# Side-chain swaps in a minibinder against a bacterial peroxiredoxin

The target is a protein annotated as a peroxiredoxin, from Caldimonas thermodepolymerans. Its site is a largely nonpolar helical surface, bordered by strands and by loops carrying acidic residues. All structures and outcomes here are computed predictions, and none has been tested experimentally.

Target sequence: MSQDPRELVVLVTRGTDHELSSVAFTIACGGITAGLKVTAFLTSAAVDLVRRNAADMAHVPPLDPLRQLMTDFMARGGTIIACPPCVKASGYTQADFIDGVEVAGASVIHEKFRNGAASLSF

Starting binder, 84 residues: HHHHHHRSSSDDDDADAMGFLRNIFRELYRMMVEMMAQGEDPESIERQLREMLDQLGVDDEFARRLLDGVIEFYAERLARREQS

Here is the predicted structure of the unmutated complex.
Amino acid sequence: MSQDPRELVVLVTRGTDHELSSVAFTIACGGITAGLKVTAFLTSAAVDLVRRNAADMAHVPPLDPLRQLMTDFMARGGTIIACPPCVKASGYTQADFIDGVEVAGASVIHEKFRNGAASLSF
Amino acid sequence: HHHHHHRSSSDDDDADAMGFLRNIFRELYRMMVEMMAQGEDPESIERQLREMLDQLGVDDEFARRLLDGVIEFYAERLARREQS
């Protein structure tokens, strides 16, 4: 049995204008480059990150623009999951989100932790 | 009259959930910005960031693997920007 984590869960809680949102997705992309299976779980203000056009102006140089980091993350096999109660509270539906985002409850994340996933919070 | 001393830190503190990795990431980011401003190429930047990790003694296998991945991601993105 491997003791080395093969999965990373990046917990993101901040909105588009917070530097840590861009840092979180930079680290998530790095995790994929390191060969990890990476899931970004969005709660609280971070649900807004996946709404169409919400992140278009978010840019923390010299990091890439936030939307580009997120789309590159998914294109490279990363998974973005938005917390259902937080999505409901925002008043948006999945049609309001960029393509590829999943809406799934925290039980999915808890199962990953039970299977040895590492976590980082932002 | 007295001159007010400011600590030159707008950083948060050391209490966040990823304190160790976050501090190292901030240093890597700062070094990257400086080397980019000096016009260094992406391969030189990658090499120097890896040397910093060695000097800091990052021995935890997972932490090093993740930080190596971030450095490689940076180097790849910088190389793409220089193509234009």
């Amino acid at each position: 049995m491997s003791q080395d984590p093969r999965e990373l869960v990046v917990l993101v809680t901040r909105g588009t204008d917070h530097e840590l949102s861009s840092v979180a997705f930079t680290i998530a992309c790095g995790g994929i480059t390191a060969g990890l299976k990476v899931t970004a779980f969005l709660t609280s203000a971070a649900v807004d990150l996946v709404r169409r056009n919400a992140a278009d102006m978010a840019h923390v140089p010299p990091l890439d623009p936030l939307r580009q980091l997120m789309t590159d993350f998914m294109a490279r096999g990363g998974t973005i999951i938005a917390c259902p109660p937080c999505v409901k509270a925002s008043g948006y539906t999945q049609a309001d989100f960029i393509d590829g985002v999943e809406v799934a409850g925290a039980s999915v994340i808890h199962e990953k932790f039970r299977n040895g996933a590492a976590s980082l919070s932002f | 009259h007295h001159h007010h001393h400011h600590r030159s830190s707008s950083d948060d503190d050391d209490a966040d959930a990823m304190g160790f990795l976050r501090n190292i990431f901030r240093e890597l980011y700062r070094m990257m910005v400086e080397m980019m401003a000096q016009g260094e190429d992406p391969e030189s930047i990658e090499r120097q960031l890896r040397e910093m990790l060695d000097q800091l003694g990052v021995d935890d296998e997972f932490a090093r693997r993740l930080l190596d991945g971030v450095i490689e991601f940076y180097a790849e993105r910088l190389a793409r920007r220089e193509q234009s």

The binder initially meets the site with helices 1 and 3. It serves as the working design until a variant improves on it.

## 1. F25Y, F62M, R77H

Together, F25Y, F62M and R77H have a strongly negative predicted effect. Originally, binder Phe25 covers target Val23, Thr26 and Ile27, binder Phe62 lies against target Leu8, Leu36 and Ala118, and binder Arg77 pairs with target Asp64 and Asp72. The variant cannot be placed reliably, so the damaging swap is unidentified.

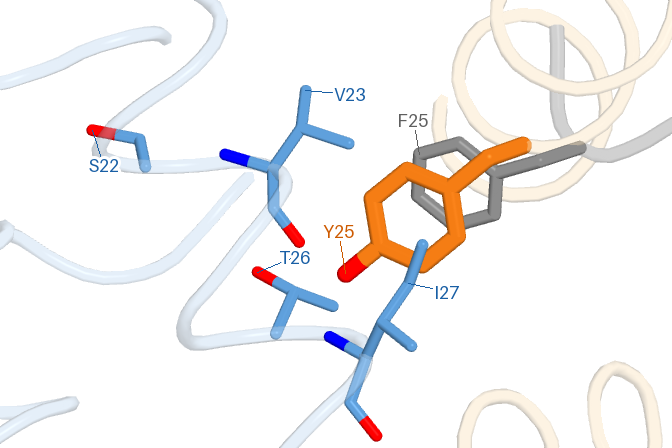
F25Y overlaid on the earlier pose near target Val23, Thr26 and Ile27, with the old side chain gray, the new one orange and target residues blue. Throughout, dashed lines are the polar contacts of just the one model drawn; the description keeps to bonds found in a majority of the models.

## 2. E61H, Y74R, R77N

The predicted effect of E61H, Y74R and R77N is neutral. Binder His61 removes a like-charge approach to target Asp4. Binder Arg74 trades the tyrosine's contacts with target Thr26 and Leu63 for a salt bridge to Asp64, while binder Asn77 replaces salt bridges with a hydrogen bond to that aspartate. Gains and losses may cancel.

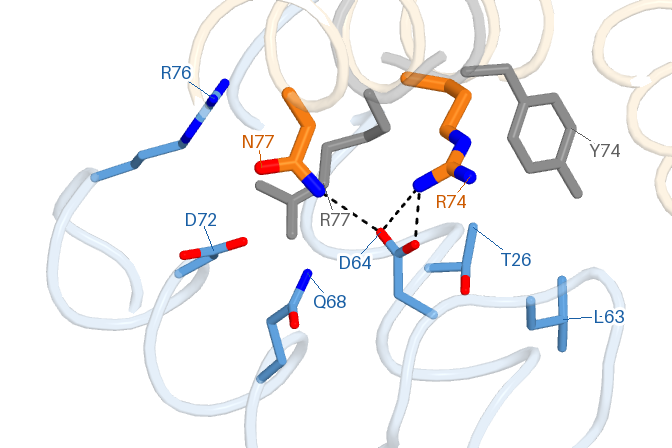
Y74R and R77N near target Thr26, Leu63, Asp64 and Asp72.

## 3. R22F, E61K, G69Y

Combining R22F, E61K and G69Y gives a large negative predicted effect. Binder Arg22 had rested on target Leu20, and binder Gly69 lay just beside target Gly30, Thr33 and Ala34. A tyrosine may not fit that gap, but no dependable binding geometry emerges to confirm this.

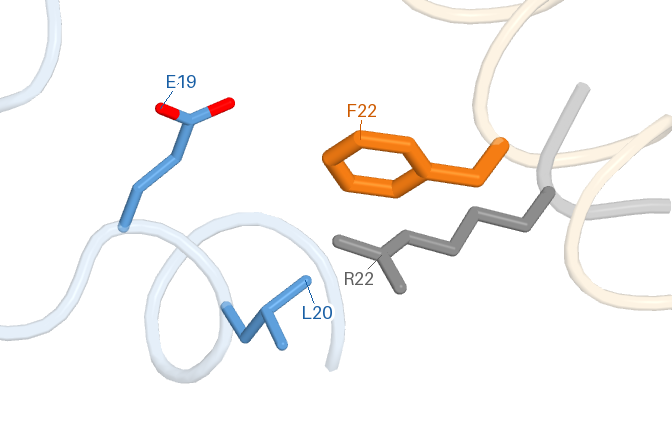
R22F overlaid on the earlier pose beside target Glu19 and Leu20.

## 4. Y29R, M36Y, L66Y

For Y29R, M36Y and L66Y, the predicted effect is negative. Binder Tyr29 had met the target's Pro61–Leu63 loop, and binder Leu66 had touched target Leu8 and Ile27. Added charge or bulk could disturb these nonpolar contacts, although the variant's placement is uncertain.

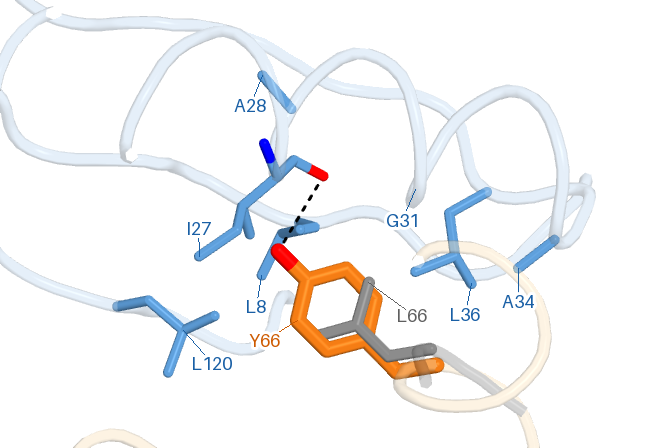
L66Y near target Leu8, Ile27 and Leu36.

## 5. E61R, F73M, R81E

The swaps E61R, F73M and R81E are negative in predicted effect. They remove the binder's Phe73 ring from target Thr26, Cys29 and Leu69, and reverse the charge of binder Arg81, a partner of target Asp64. Either could hurt, and the new contacts cannot be resolved.

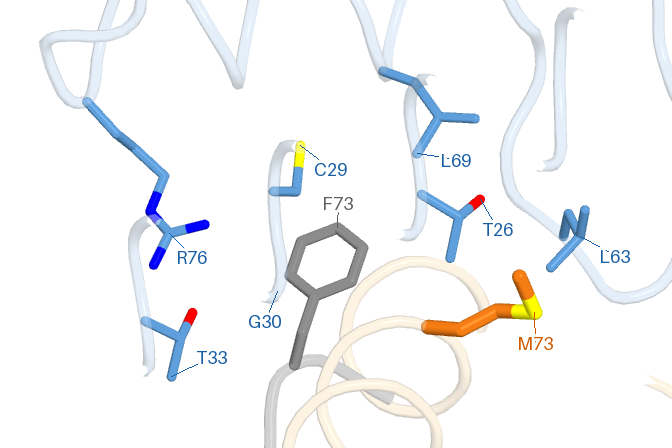
F73M overlaid on the earlier pose near target Thr26, Cys29 and Leu69.

## 6. V70I

V70I alone leaves the prediction essentially unchanged. Binder Ile70 keeps the valine's contact with target Ile27 and also reaches Gly30. There appears to be room for an extra carbon, but little benefit, and the swap is not retained.

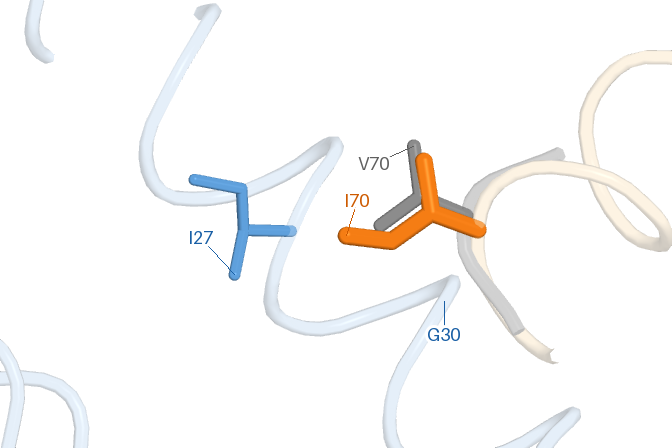
V70I beside target Ile27 and Gly30.

## 7. M18Y, E61D, L66I

With M18Y, E61D and L66I, the predicted effect is negligible. Binder Tyr18 meets target Leu120 more fully than methionine did, and the shorter binder Asp61 only grazes target Asp4. Binder Ile66 keeps target Leu8 and exchanges Ile27 for Leu36, suggesting that either aliphatic side chain suits this patch.

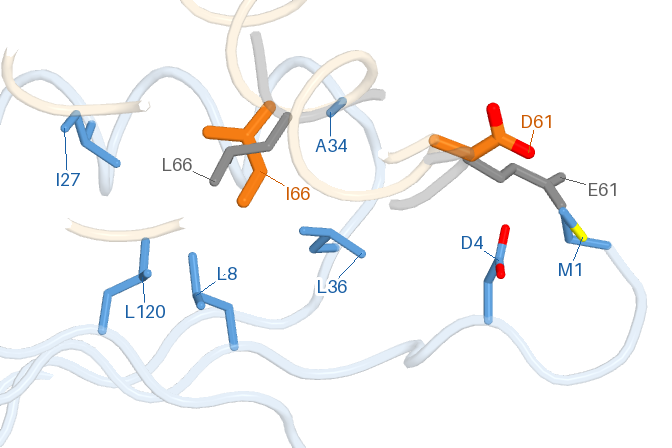
L66I and E61D near target Asp4, Leu8, Ile27 and Leu36.

## 8. M32F, G69L, F73E

A strongly negative predicted effect follows M32F, G69L and F73E. The swaps enlarge binder Gly69 beside the target helix and put a carboxylate where binder Phe73 had mostly nonpolar neighbors. Crowding and charge burial are plausible causes, but the model finds no convincing arrangement.

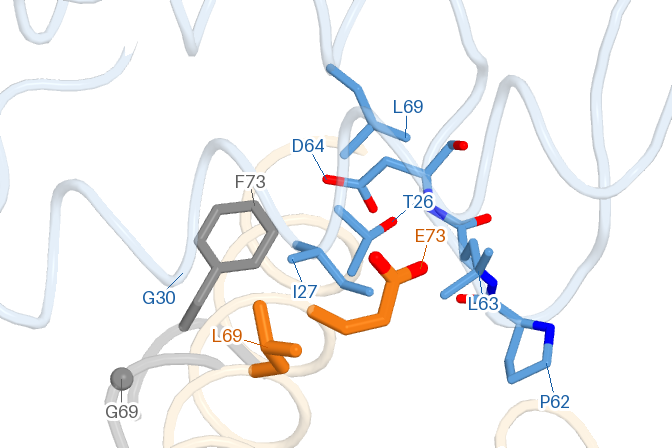
F73E and G69L overlaid on the earlier pose near target Thr26, Gly30 and Leu69.

## 9. R65A, F73V, R81Y

R65A, F73V and R81Y produce a negative predicted effect. Binder Arg65 had bonded to target Asp4 and the backbone of Ala34 and Gly35, which alanine's side chain cannot do. The binder also gives up its Phe73 ring and Arg81 charge. With the docking unresolved, these losses cannot be separated.

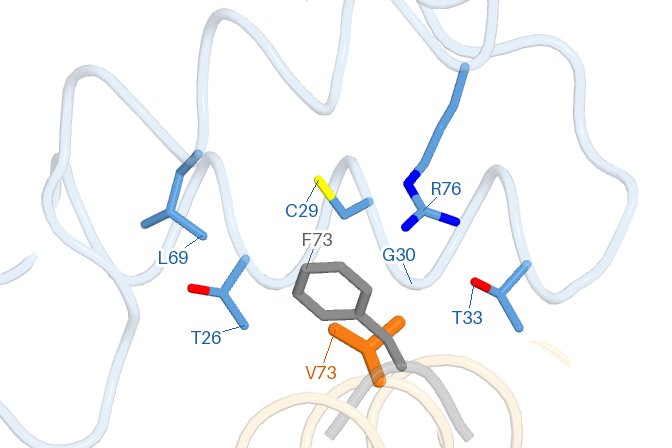
F73V near target Thr26, Cys29 and Leu69.

## 10. D11P, R22Q, R26L

The predicted effect of D11P, R22Q and R26L is positive, and this variant becomes the working design. Where arginine touched target Leu20, binder Gln22 hydrogen-bonds to the backbone of target Ser121 and rests against Phe122. Binder Leu26 skims target Glu19 and Val23, while position 11 stays off the interface. The new backbone bond may help, though no swap is isolated.

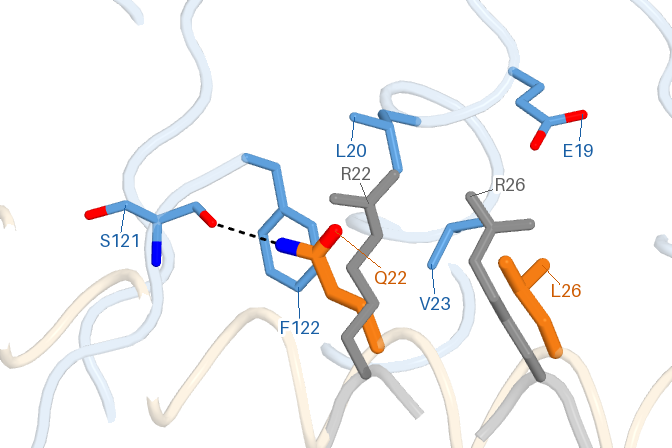
R22Q and R26L near target Glu19, Val23, Ser121 and Phe122.

## 11. M36R, R65L, E76D

M36R, R65L and E76D have a markedly negative predicted effect. In the working design, binder Met36 touches target Pro62, binder Arg65 engages target Ala34 and Leu36, and binder Glu76 has no lasting partner. Arginine may suit the proline contact poorly, but the variant's position is too uncertain to tell.

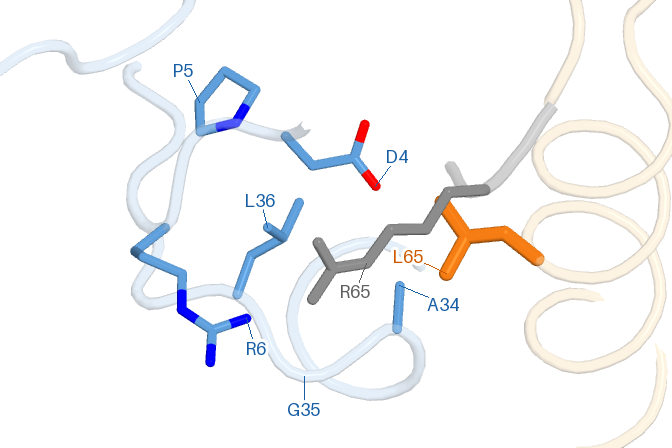
R65L overlaid on the earlier pose near target Ala34, Gly35 and Leu36.

## 12. E72A, F73H, R81L

For E72A, F73H and R81L, the predicted effect is large and negative. Binder Glu72, which touched target Thr33, is shortened, binder Phe73 becomes smaller and more polar, and binder Leu81 cannot form the salt bridge to target Asp64. Weakening neighboring contacts together may explain why no reliable complex appears.

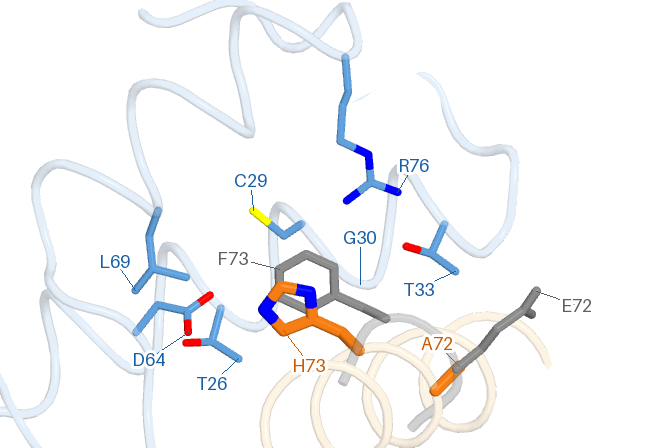
F73H and E72A near target Cys29, Gly30, Thr33 and Leu69.

## 13. R65L

On its own, R65L has a neutral predicted effect and is not kept. Binder Leu65 touches target Ala34, giving up arginine's backbone hydrogen bond there and its contact with Leu36. That bond seems dispensable, so variant 11 probably suffers from its other swaps or their combination.

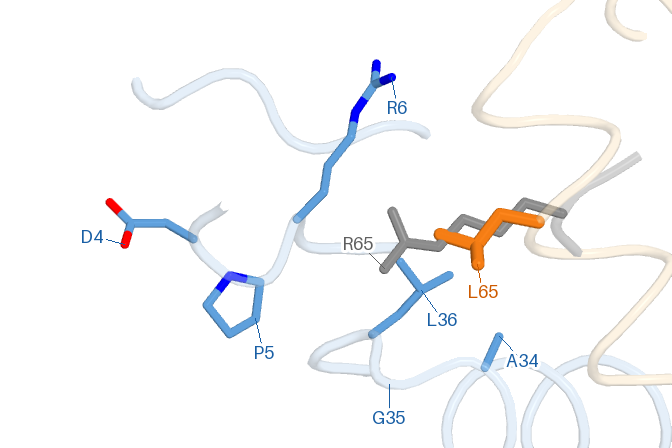
R65L beside target Ala34, Gly35 and Leu36.

## 14. L21K, F25Y, F62K

The predicted effect is negative for L21K, F25Y and F62K. Binder Lys21 and Tyr25 lose hold of target Leu120 and Ile27, respectively. Binder Lys62 leaves target Leu8, Leu36 and Ala118 to bond with the Pro5 backbone, and the whole binder shifts. These nonpolar surfaces probably offer little to charged or polar groups.

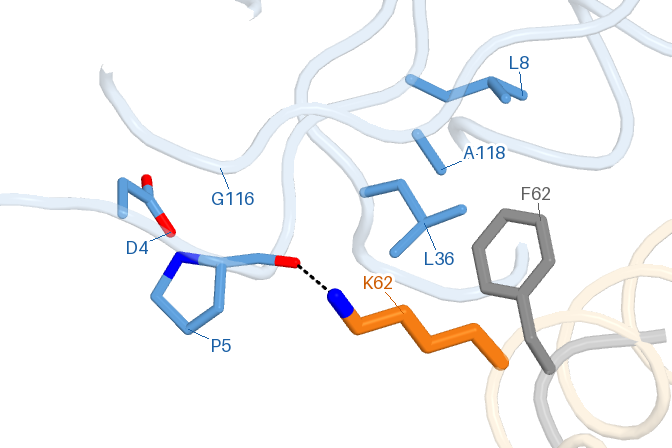
F62K near target Pro5, Leu8, Leu36 and Ala118.

## 15. F73Y

F73Y has a strongly positive predicted effect and joins the working design. Phenylalanine touched target Thr26, Cys29, Gly30 and Leu69. Binder Tyr73 keeps Cys29 and Leu69, reaches target Arg76 and hydrogen-bonds to target Asp72. The likely advantage is that the ring still covers nonpolar surface while its hydroxyl finds a partner at the polar rim.

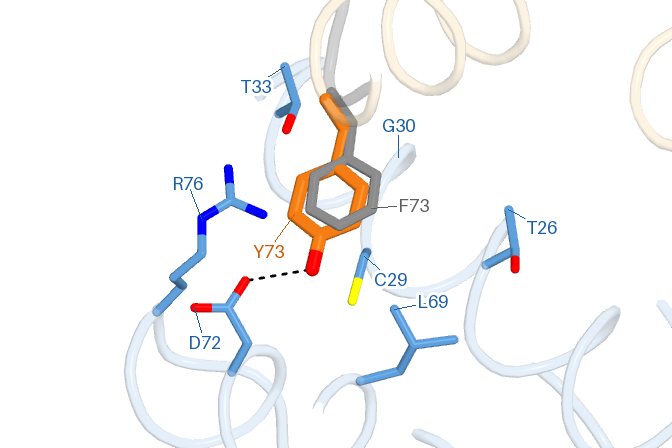
F73Y among target Cys29, Leu69, Asp72 and Arg76.

## 16. G69S

The single swap G69S gives a sharply negative predicted effect. Glycine only brushed the target helix, whereas binder Ser69 presses against target Thr33 and Ala34, and binder Phe25 and Tyr29 both lose target Thr26. Even a small side chain seems to disturb the close approach of the helices, consistent with variants 3 and 8.

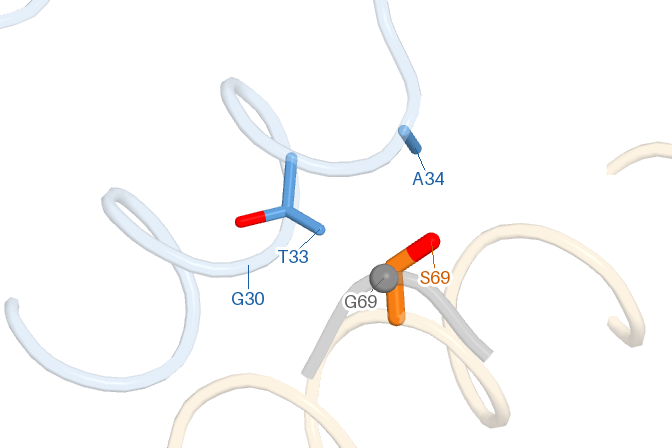
G69S facing target Gly30, Thr33 and Ala34.

## 17. R50E

R50E is negative in predicted effect. Binder position 50, in helix 2, has no persistent contact with the target as either residue. Elsewhere, binder Phe25 loses target Thr26 and Phe122, while binder Arg65 gains a salt bridge to target Asp4. The contacts do not clearly explain the result.

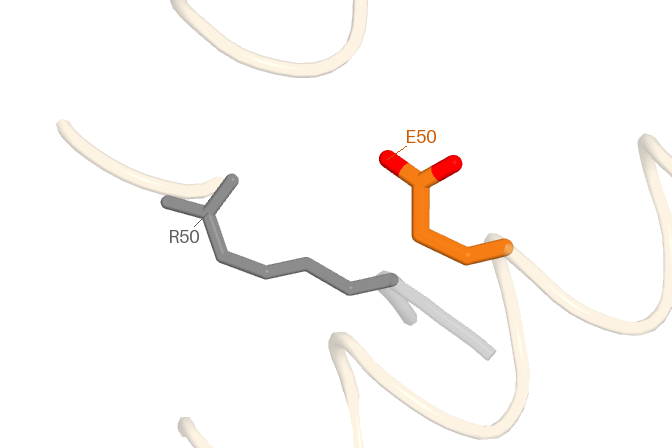
R50E, with no target residue near enough to draw.

## 18. M18P, E72D, R77K

Together, M18P, E72D and R77K carry a large negative predicted effect. Binder Lys77 preserves the salt bridges to target Asp64 and Asp72, and binder Asp72, like the glutamate, only brushes target Thr33. Binder Pro18 loosens the contact with target Leu120 and may distort helix 1, making it a plausible but unproven cause.

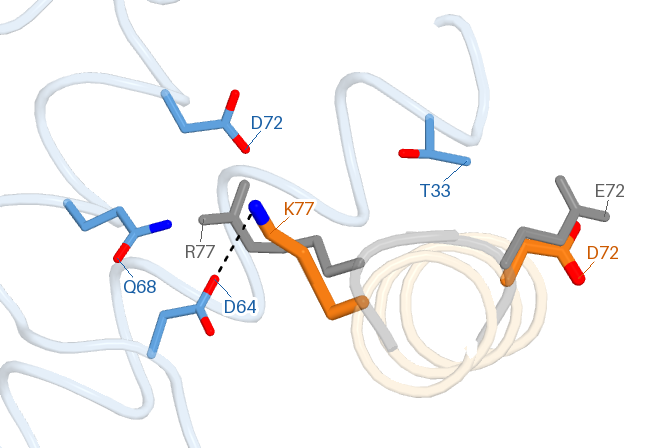
R77K and E72D near target Thr33, Asp64 and Asp72.

## 19. Q22T, Y29F, R77M

Q22T, Y29F and R77M yield a positive predicted effect, and all are carried forward. Binder Thr22 keeps the contacts with target Ser121 and Phe122. Binder Phe29 adds target Ile27 to Val23, Thr26 and Leu63, and binder Met77 trades salt bridges for contact with target Leu63 while staying against Asp64. Better nonpolar coverage may account for the joint gain, although binder Phe25 loses target Val23 and Thr26.

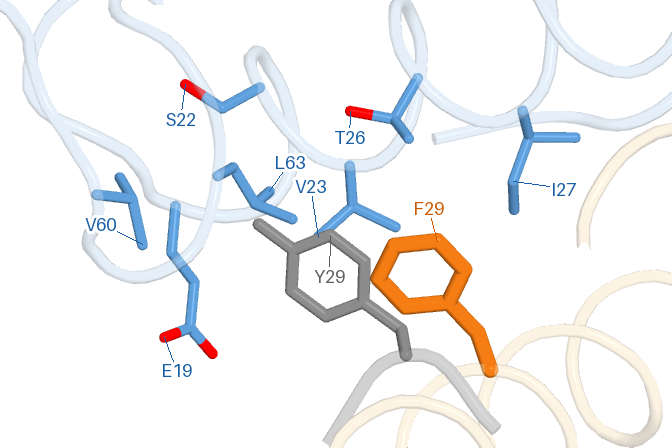
Y29F near target Val23, Thr26, Ile27 and Leu63.

## What the predictions favor

Variant 19 is the best design overall, with a confidently modelled interface and a large predicted improvement over the start. It carries D11P, R22T, R26L, Y29F, F73Y and R77M.

Final binder: HHHHHHRSSSPDDDADAMGFLTNIFLELFRMMVEMMAQGEDPESIERQLREMLDQLGVDDEFARRLLDGVIEYYAEMLARREQS

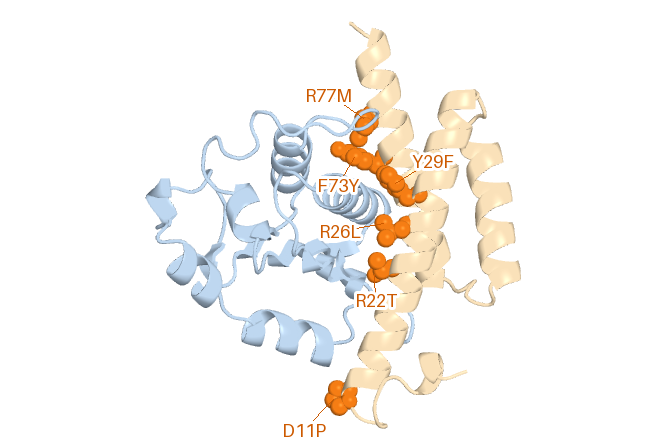
The final complex, with the target pale blue, the binder pale orange and side chains changed from the start as orange spheres.

The clearest preferences, each from a single swap, are tyrosine at binder position 73, reaching target Asp72, and glycine at binder position 69, facing the target helix.

Around them, the predictions favor nonpolar side chains: binder Phe29 over target Val23, Thr26, Ile27 and Leu63, binder Phe62 and Leu66 at target Leu8, and binder Leu21 and Leu26 at target Leu120 and Phe122, respectively. At the edges, the favored designs have a neutral polar residue at binder position 22 for the target's Ser121 backbone, and binder Arg81 for target Asp64. The binder's Arg65 and Arg77 appear replaceable, and position 70 accepts valine or isoleucine.

The predictions argue against a side chain at binder position 69 and against R50E. More tentatively, because the evidence comes from combined swaps, they disfavor smaller or acidic residues at binder position 73, lysine at 21 or 62, tyrosine at 25, proline at 18 and loss of the positive charge at 81.